The target is an OmpR-family two-component response regulator from Streptomyces, or possibly one domain of it: MLVVGDLALDEENRRARRGGVWIRLTATEFELLRFLMRNPGRVLSKAQILDRVWNYDVSRRVNLVEIYISYVRRKIDTGGEPLIHTRRGAGYVFKPGESVIPAFRSPKADEGPDTD

The starting binder is a 125-residue nanobody: QVQLQESGGGTVQPGGSLKLSCSAAPERGYVITEMGWFRQAPGQEREFVAGIAWAVDKAYYADSVKGRFTISRDNAMNAVYLQMNSVKAEDTAVYYCAAAVWFYRGGSLRRRIYWGQGTQVTVSS

Backbone model:
């Protein structure tokens, strides 16, 4: 189970829940969401997503990633803050890093017990 | 876990140059999103020097080093470099590499800053 705020992904049963509401995903939507959730804060290019999720040469299927990102957004962004963000010209990011550096936000951000 | 390895520290004359390196070895499931350098002189608090945010590929600098230091990263590896030019006595400090890292613990997403052991830079005549 991967949990980010009120979004939970059940990898074993291949389904998602947000805010206590279960969400049906197709196989492709599940794999896309899982790939995004396993790379939090990292910009994933359309090419990286295409290769990881569709596993074959789709160079002529221009909008496939954009289409499935749209499908997943509609299903998971139903009342909370959006979790999937577009980085124009670069790709997509799951759950934005809030510290666009200055001093990595706070010295207290690295206190130990928070890791459990 | 994430291990950070620093190198390149040493003694340099005022006005000289030095290059620091830091490489990260994250375990599976650990995602680095930012890396940078902090420094601490004796009797002083650790202060930010320079950093790079992966998502925007943008470098950030403390005012005290802007124009003299340049941070860069290796596109193929989790590594950052700090080119120190026109060094001054006030740059004498232990320099620490730092990385912001995301990972799942008990299913929940967590964020932590990992630190290197530090490398001494001494600016002296």
């Amino acid at each position: 189970m991967l949990v980010v705020g009120d979004l939970a992904l059940d990898e074993e049963n291949r389904r998602a829940r947000r805010g206590g509401v279960w969400i049906r995903l197709t196989a492709t939507e599940f794999e896309l969401l899982r790939f995004l959730m396993r790379n939090p804060g990292r910009v994933l290019s359309k090419a990286q997503i295409l290769d990881r999720v569709w596993n074959y040469d789709v160079s002529r299927r221009v909008n496939l990633v954009e289409i499935y990102i749209s499908y997943v957004r509609r299903k998971i962004d139903t009342g909370g803050e959006p979790l999937i963000h577009t980085r124009r010209g670069a790709g997509y990011v799951f759950k934005p890093g809030e510290s666009v550096i200055p001093a990595f936000r706070s010295p207290k951000a690295d206190e130990g017990p928070d890791t459990d | 876990q994430v291990q950070l390895q620093e190198s390149g520290g040493g003694t340099v004359q005022p006005g000289g140059s030095l290059k620091l390196s830091c490489s990260a070895a994250p375990e599976r499931g650990y995602v680095i999103t930012e890396m940078g350098w902090f420094r601490q002189a004796p009797g002083q608090e650790r202060e930010f020097v320079a950093g790079i945010a992966w998502a925007v590929d943008k470098a950030y600098y403390a005012d005290s080093v802007k124009g003299r230091f340049t941070i860069s990263r290796d596109n193929a590896m989790n590594a950052v470099y700090l080119q120190m030019n026109s060094v001054k006595a006030e740059d004498t400090a232990v320099y620490y590499c730092a990385a912001a890292v995301w990972f799942y613990r008990g299913g929940s997403l967590r964020r932590r800053i990992y630190w290197g052991q530090g490398t001494q830079v001494t600016v002296s005549s």

Residues are numbered sequentially along each chain, without an antibody numbering scheme. The interfaces described here are computer models, and every effect on binding is predicted from them rather than measured.

The site spans several pieces of the target. In the starting model, the nanobody's CDR3 runs along the target's N-terminal strand, pairing backbone to backbone with Val3 and covering Leu2, Val4 and nearby Met37. CDR1 lies against the target loop containing Pro40, Gly41 and Arg42. Parts of CDR1, CDR2 and the framework meet the target's Ser99 and the largely hydrophobic helical stretch from Val100 to Phe104, while CDR3 also reaches the acidic tail.

The V31S mutant, altered in CDR1, is predicted to bind much more weakly than the starting design. The binder's Val31 packs against the target's Pro40 and Arg42, and with serine there the complex cannot be modelled with confidence. A proline ring and an arginine stem offer nonpolar surface, which a small hydroxyl side chain probably covers poorly. The starting design remains the current lead.

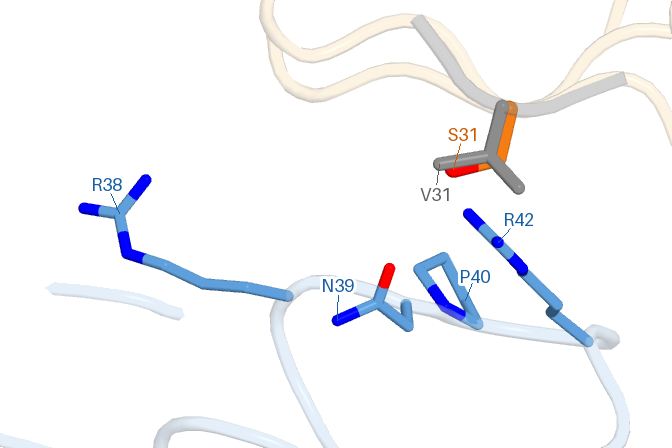
V31S laid onto the earlier pose beside target Pro40 and Arg42, with the old side chain gray, the new one orange and target residues blue, as in all the close-ups. Here and below, any dashes link polar atoms that lie close in one sampled model; the text counts only contacts that most of the models share.

With G36M, also in CDR1, the nanobody is predicted to bind more tightly, and this mutant becomes the current lead. Gly36 only grazes the target's Phe104, whereas methionine packs on Val100 and Ile101, apparently filling room beside the hydrophobic helix. The pose shifts too. The binder's Glu34 gains packing on target Ser99 and a hydrogen bond to the Val100 backbone, and its Trp102 reaches target Gly97. Meanwhile, binder Glu34 and Ala98 lose target Phe104, and binder Phe38 loses target Ala103. The benefit may lie in this reseating as well as in the methionine's own contacts.

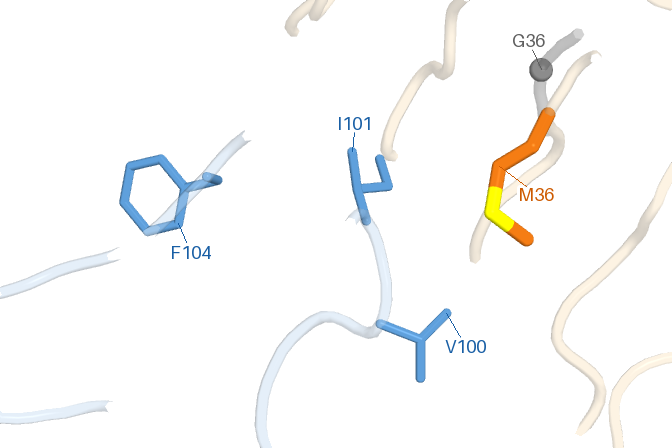
G36M with the target's Val100, Ile101 and Phe104.

K58R in CDR2 yields a mutant predicted to bind far more weakly than the current lead. The binder's Lys58 has no consistent contact with the target, and arginine keeps its charge, yet no reliable pose emerges. The contacts do not explain this result, and lysine stays.

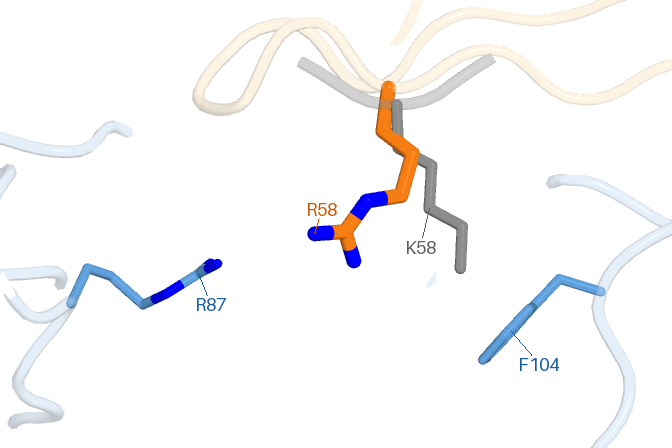
K58R superposed on the earlier pose, with target Arg87 and Phe104.

Trimming a CDR1 side chain with I32V gives a nanobody predicted to bind more tightly, so it joins G36M in the current lead. Both isoleucine and valine hydrogen-bond through their backbone to the target's Arg42, and the contacts show no difference that accounts for the gain. Perhaps the smaller branched side chain sits more comfortably within the binder's own loop.

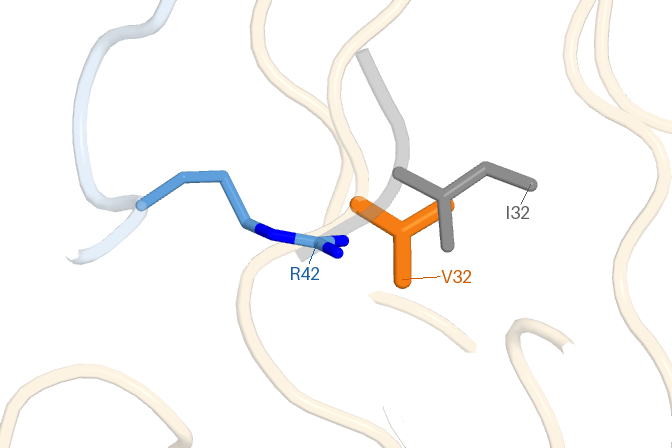
I32V next to the target's Arg42.

The CDR3 mutant R111Q is expected to bind much more weakly and is set aside. The binder's Arg111 donates a hydrogen bond to the backbone of target Glu98 and packs on Val100. Glutamine can also donate hydrogen bonds, but it is shorter and uncharged, and the mutant finds no convincing placement. Arginine's reach, and possibly its charge near an acidic residue, seem to matter here.

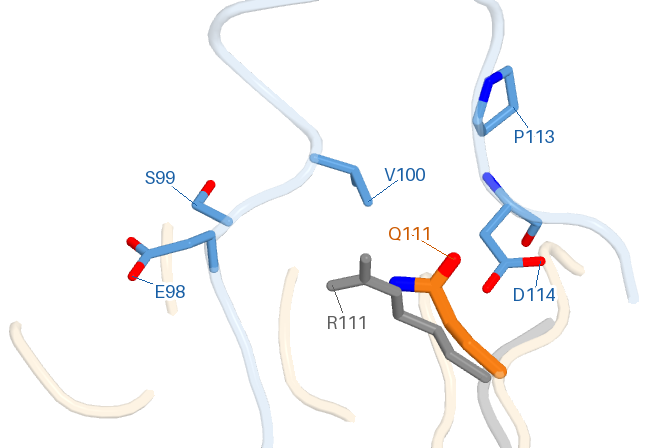
R111Q placed on the earlier pose near target Glu98, Ser99 and Val100.

Y104R, elsewhere in CDR3, is predicted to bind far more weakly than the current lead, which keeps its tyrosine. The binder's Tyr104 lays its ring on the target's Leu2, Val4 and Met37, and hydrogen-bonds to the Met37 backbone. With arginine, the model cannot settle on a pose. Burying a flexible, charged side chain against this nonpolar patch is likely to be costly.

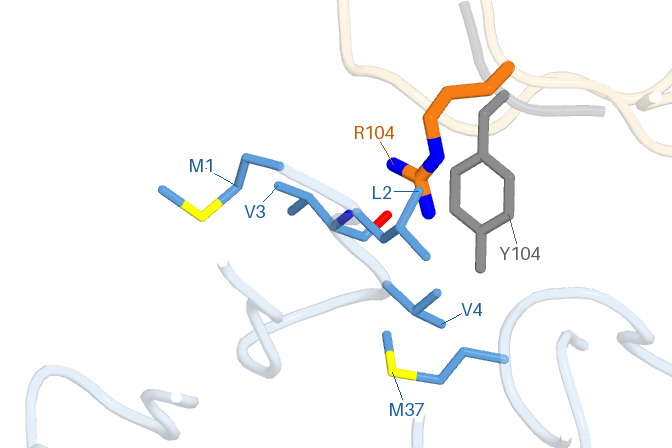
Y104R overlaid on the earlier pose, with target Leu2, Val4 and Met37.

Introducing G51K in CDR2 makes a mutant that is predicted to bind much more weakly, and it is not kept. The binder's Gly51 makes only glancing contact with target Ile101, and the lysine version has no dependable binding mode. There may simply be no room for a large side chain, either against the target's helix or among the binder's own residues.

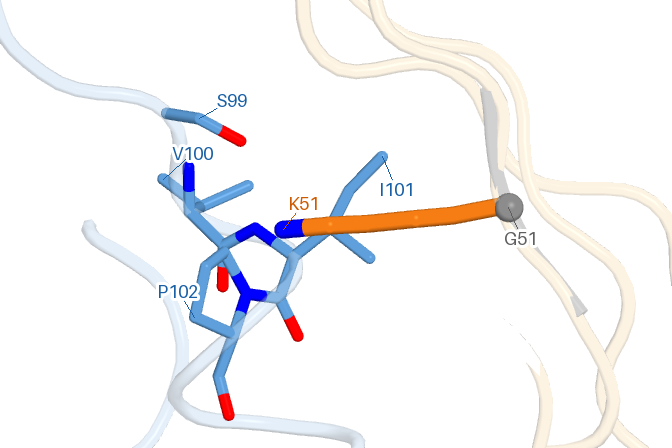
G51K set onto the earlier pose beside target Val100, Ile101 and Pro102.

The Y104D mutant is predicted to bind far more weakly, leaving the current lead unchanged. Aspartate is too short and polar to replace the binder's ring over target Leu2, Val4 and Met37, and no trustworthy complex forms in the model. Since both charges fare badly, the likely problem is the loss of hydrophobic cover, whatever the sign of the charge.

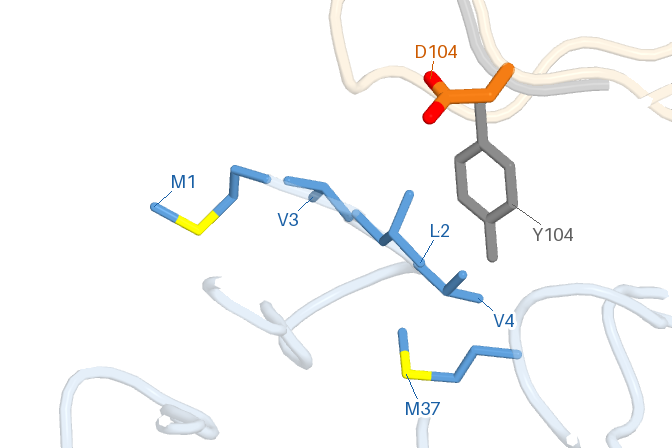
Y104D mapped onto the earlier pose, with the target's Leu2, Val4 and Met37.

Reversing a CDR1 charge with E34K produces a nanobody expected to bind much more weakly, so glutamate stays. The binder's Glu34 hydrogen-bonds to target Ser99 and the Val100 backbone, while packing on Ser99 and Ile101. The lysine mutant cannot be positioned reliably. A carboxylate can accept hydrogen bonds from a hydroxyl and a backbone NH, whereas lysine's ammonium group only donates, which probably breaks this arrangement.

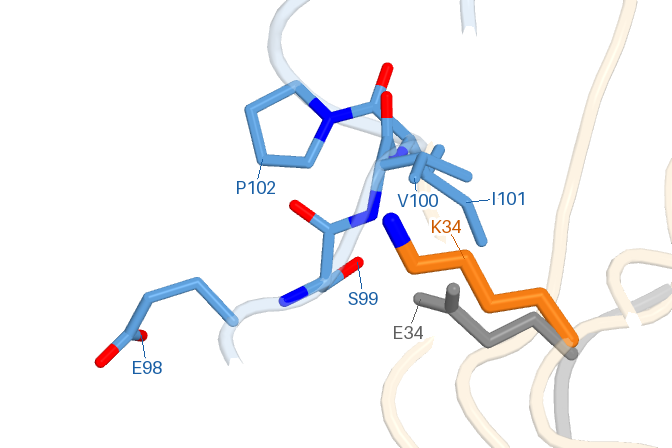
E34K laid over the earlier pose near target Ser99, Val100 and Ile101.

Y60Q in CDR2 is predicted to bind far more weakly than the current lead and is dropped. The binder's Tyr60 rests against the target's Ile101, Pro102 and Arg105, while glutamine leaves the pose uncertain. A broad aromatic face suits aliphatic groups, proline rings and arginines alike, and a narrow amide presumably cannot span them.

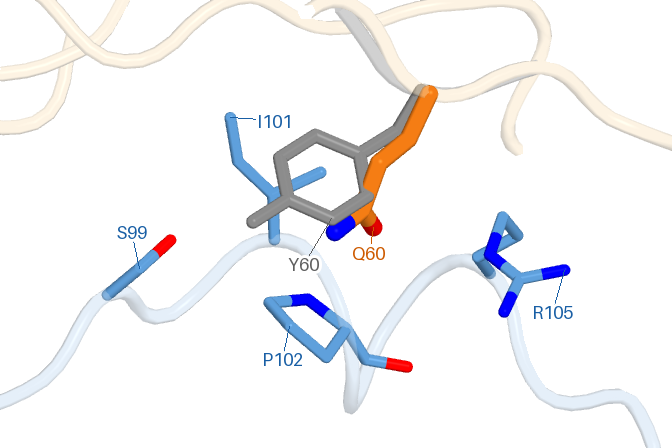
Y60Q superposed on the earlier pose, with target Ile101, Pro102 and Arg105.

With the CDR2 mutation A55Y, the nanobody is predicted to bind more weakly, and alanine is retained. Either residue hydrogen-bonds through its backbone to the target's Arg87, so the ring adds no steady contact. The binder's Val32, however, loses its backbone hydrogen bond to target Arg42. The extra bulk may nudge the neighboring CDR1 away from that loop.

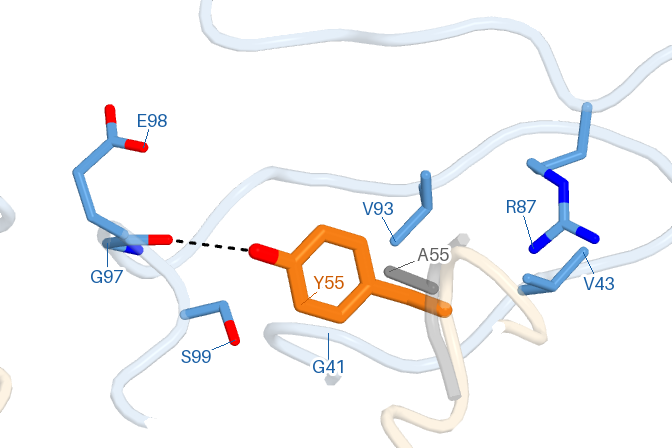
A55Y among the target's Gly41, Val43, Arg87 and Val93.

T33S, in CDR1, is predicted to bind more tightly and is carried forward with G36M+I32V as the current lead. Serine packs on the target's Gly41 just as threonine does, and the binder's Ala55 now packs there as well. Because glycine has no side chain, a partner can come very close to its backbone, and removing a methyl group plausibly allows that approach.

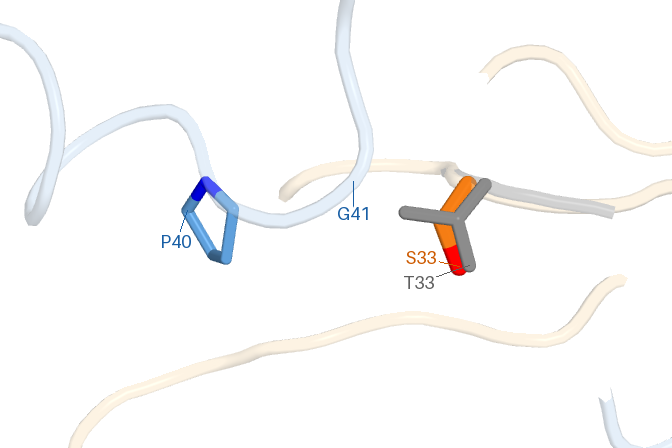
T33S beside the target's Pro40 and Gly41.

The CDR3 mutant W102M is expected to bind more weakly, so the current lead keeps tryptophan. Both side chains pack on the target's Pro40 and Pro96. The difference is probably in the quality of the packing, since a rigid, flat indole offers proline rings more surface than a thin, flexible methionine does.

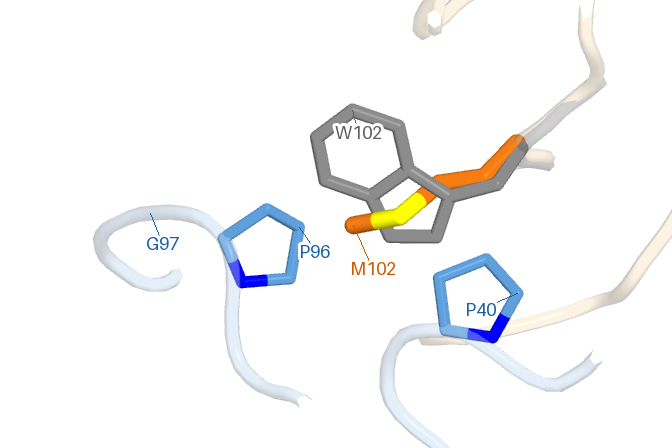
W102M with target Pro40, Pro96 and Gly97.

For V32Q in CDR1, the prediction is that the nanobody binds much more weakly, and valine stays. The binder's Val32 meets target Arg42 through its backbone, yet the glutamine mutant has no credible pose. As isoleucine and valine both support that hydrogen bond, a branched hydrophobic side chain may be needed to hold the loop in shape.

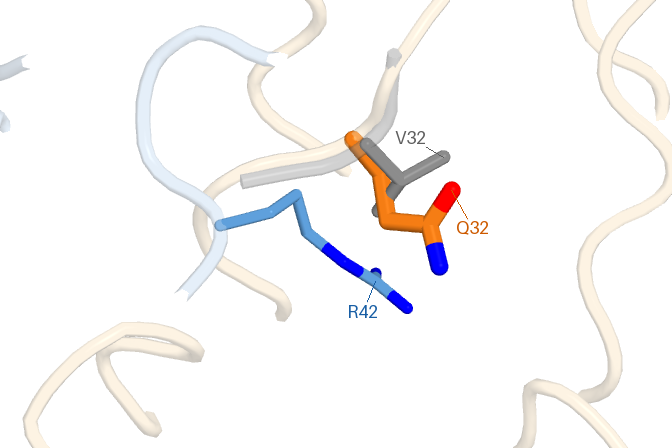
V32Q placed on the earlier pose next to target Arg42.

I52S in CDR2 gives a mutant predicted to bind more tightly, and it is added to the current lead. Serine, like isoleucine, only brushes the target's Ile101. The new contact appears elsewhere, as a hydrogen bond from the backbone of the binder's framework residue Asn75 to target Arg42. The effect therefore looks indirect, perhaps a small repacking of the nanobody that brings its framework toward the arginine.

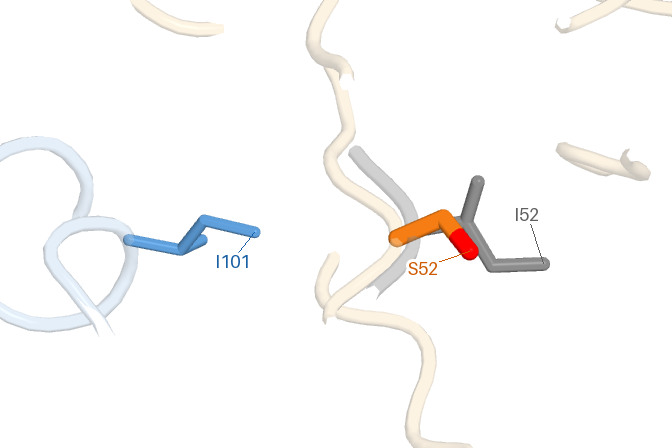
I52S near the target's Ile101.

The R111E mutant is predicted to bind far more weakly and goes no further. In place of the arginine's contacts with target Glu98 and Val100, the binder adopts a different pose, in which Glu111 hydrogen-bonds to and packs on target Tyr68 and Tyr71. These contacts evidently do not compensate. Glutamate, like glutamine, lacks arginine's length and positive charge, and it cannot donate a hydrogen bond to a backbone carbonyl.

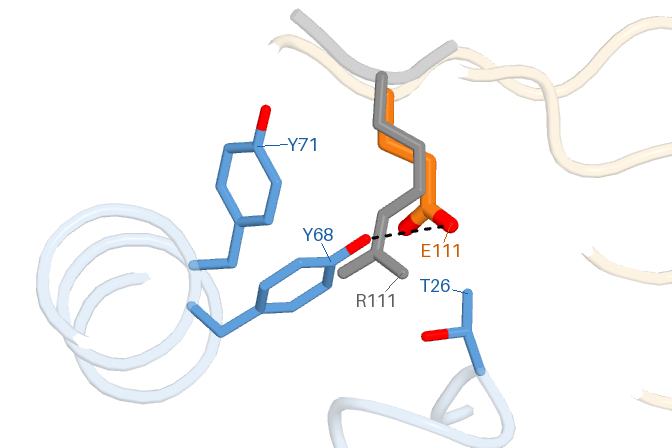
R111E with the old binder laid onto the new pose, beside target Thr26, Tyr68 and Tyr71.

With G51W, the nanobody is expected to bind much more weakly, and glycine is kept. The binder's Gly51 lies just within reach of target Ile101, but tryptophan there prevents any confident placement. An aromatic side chain thus meets the same fate as lysine, which points to size as the obstacle.

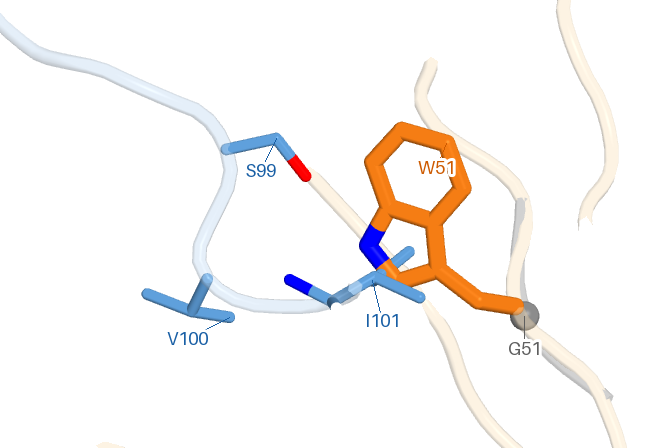
G51W overlaid on the earlier pose, with target Ser99, Val100 and Ile101.

Y104Q is predicted to bind far more weakly than the current lead and is not adopted. The binder's glutamine still packs on target Leu2, but it loses Val4, Met37 and the hydrogen bond to the Met37 backbone. A new backbone-to-backbone hydrogen bond between binder Ala55 and target Gly41 does not make up for this. Even a neutral polar residue appears unable to cover the patch as tyrosine does.

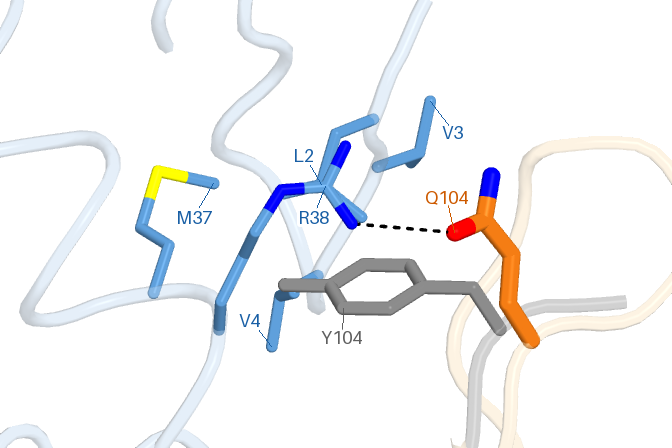
Y104Q with the target's Leu2, Val4 and Met37.

The best design overall carries I32V+T33S+G36M+I52S. It has a confidently modelled interface and is predicted to bind much more tightly than the starting nanobody.

Its sequence is: QVQLQESGGGTVQPGGSLKLSCSAAPERGYVVSEMMWFRQAPGQEREFVAGSAWAVDKAYYADSVKGRFTISRDNAMNAVYLQMNSVKAEDTAVYYCAAAVWFYRGGSLRRRIYWGQGTQVTVSS

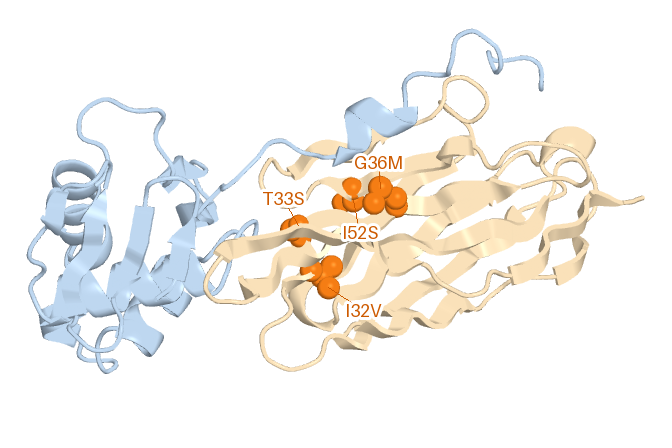
The whole final complex, with the target pale blue, the binder pale orange and the side chains that differ from the start as orange spheres.

For this target, the predictions favor aromatic cover over the nonpolar patches: binder Tyr104 on target Leu2, Val4 and Met37, Trp102 on the target's Pro40 and Pro96, and Tyr60 on the target's Ile101, Pro102 and Arg105. The binder's Met36 adds a flexible hydrophobic side chain against target Val100, Ile101 and Phe104. On the polar side, the models favor an acceptor, binder Glu34, for target Ser99 and the Val100 backbone, and a long cationic donor, binder Arg111, for the target's Glu98 backbone. The pairing of binder Gly107 and Leu109 with the target's Val3 backbone is present in both the starting and final models, though neither position is mutated.

Around the target's Pro40-to-Arg42 loop, the predictions favor compact binder residues: valine at 31 and 32, serine at 33 and alanine at 55, with serine at 52 apparently helping indirectly. They argue against bulk at binder positions 51 and 55, polar replacements at 31, 32, 60 and 104, and removing or reversing the charge at 111 or reversing it at 34. Binder position 58 is best left as lysine, although the contacts do not say why.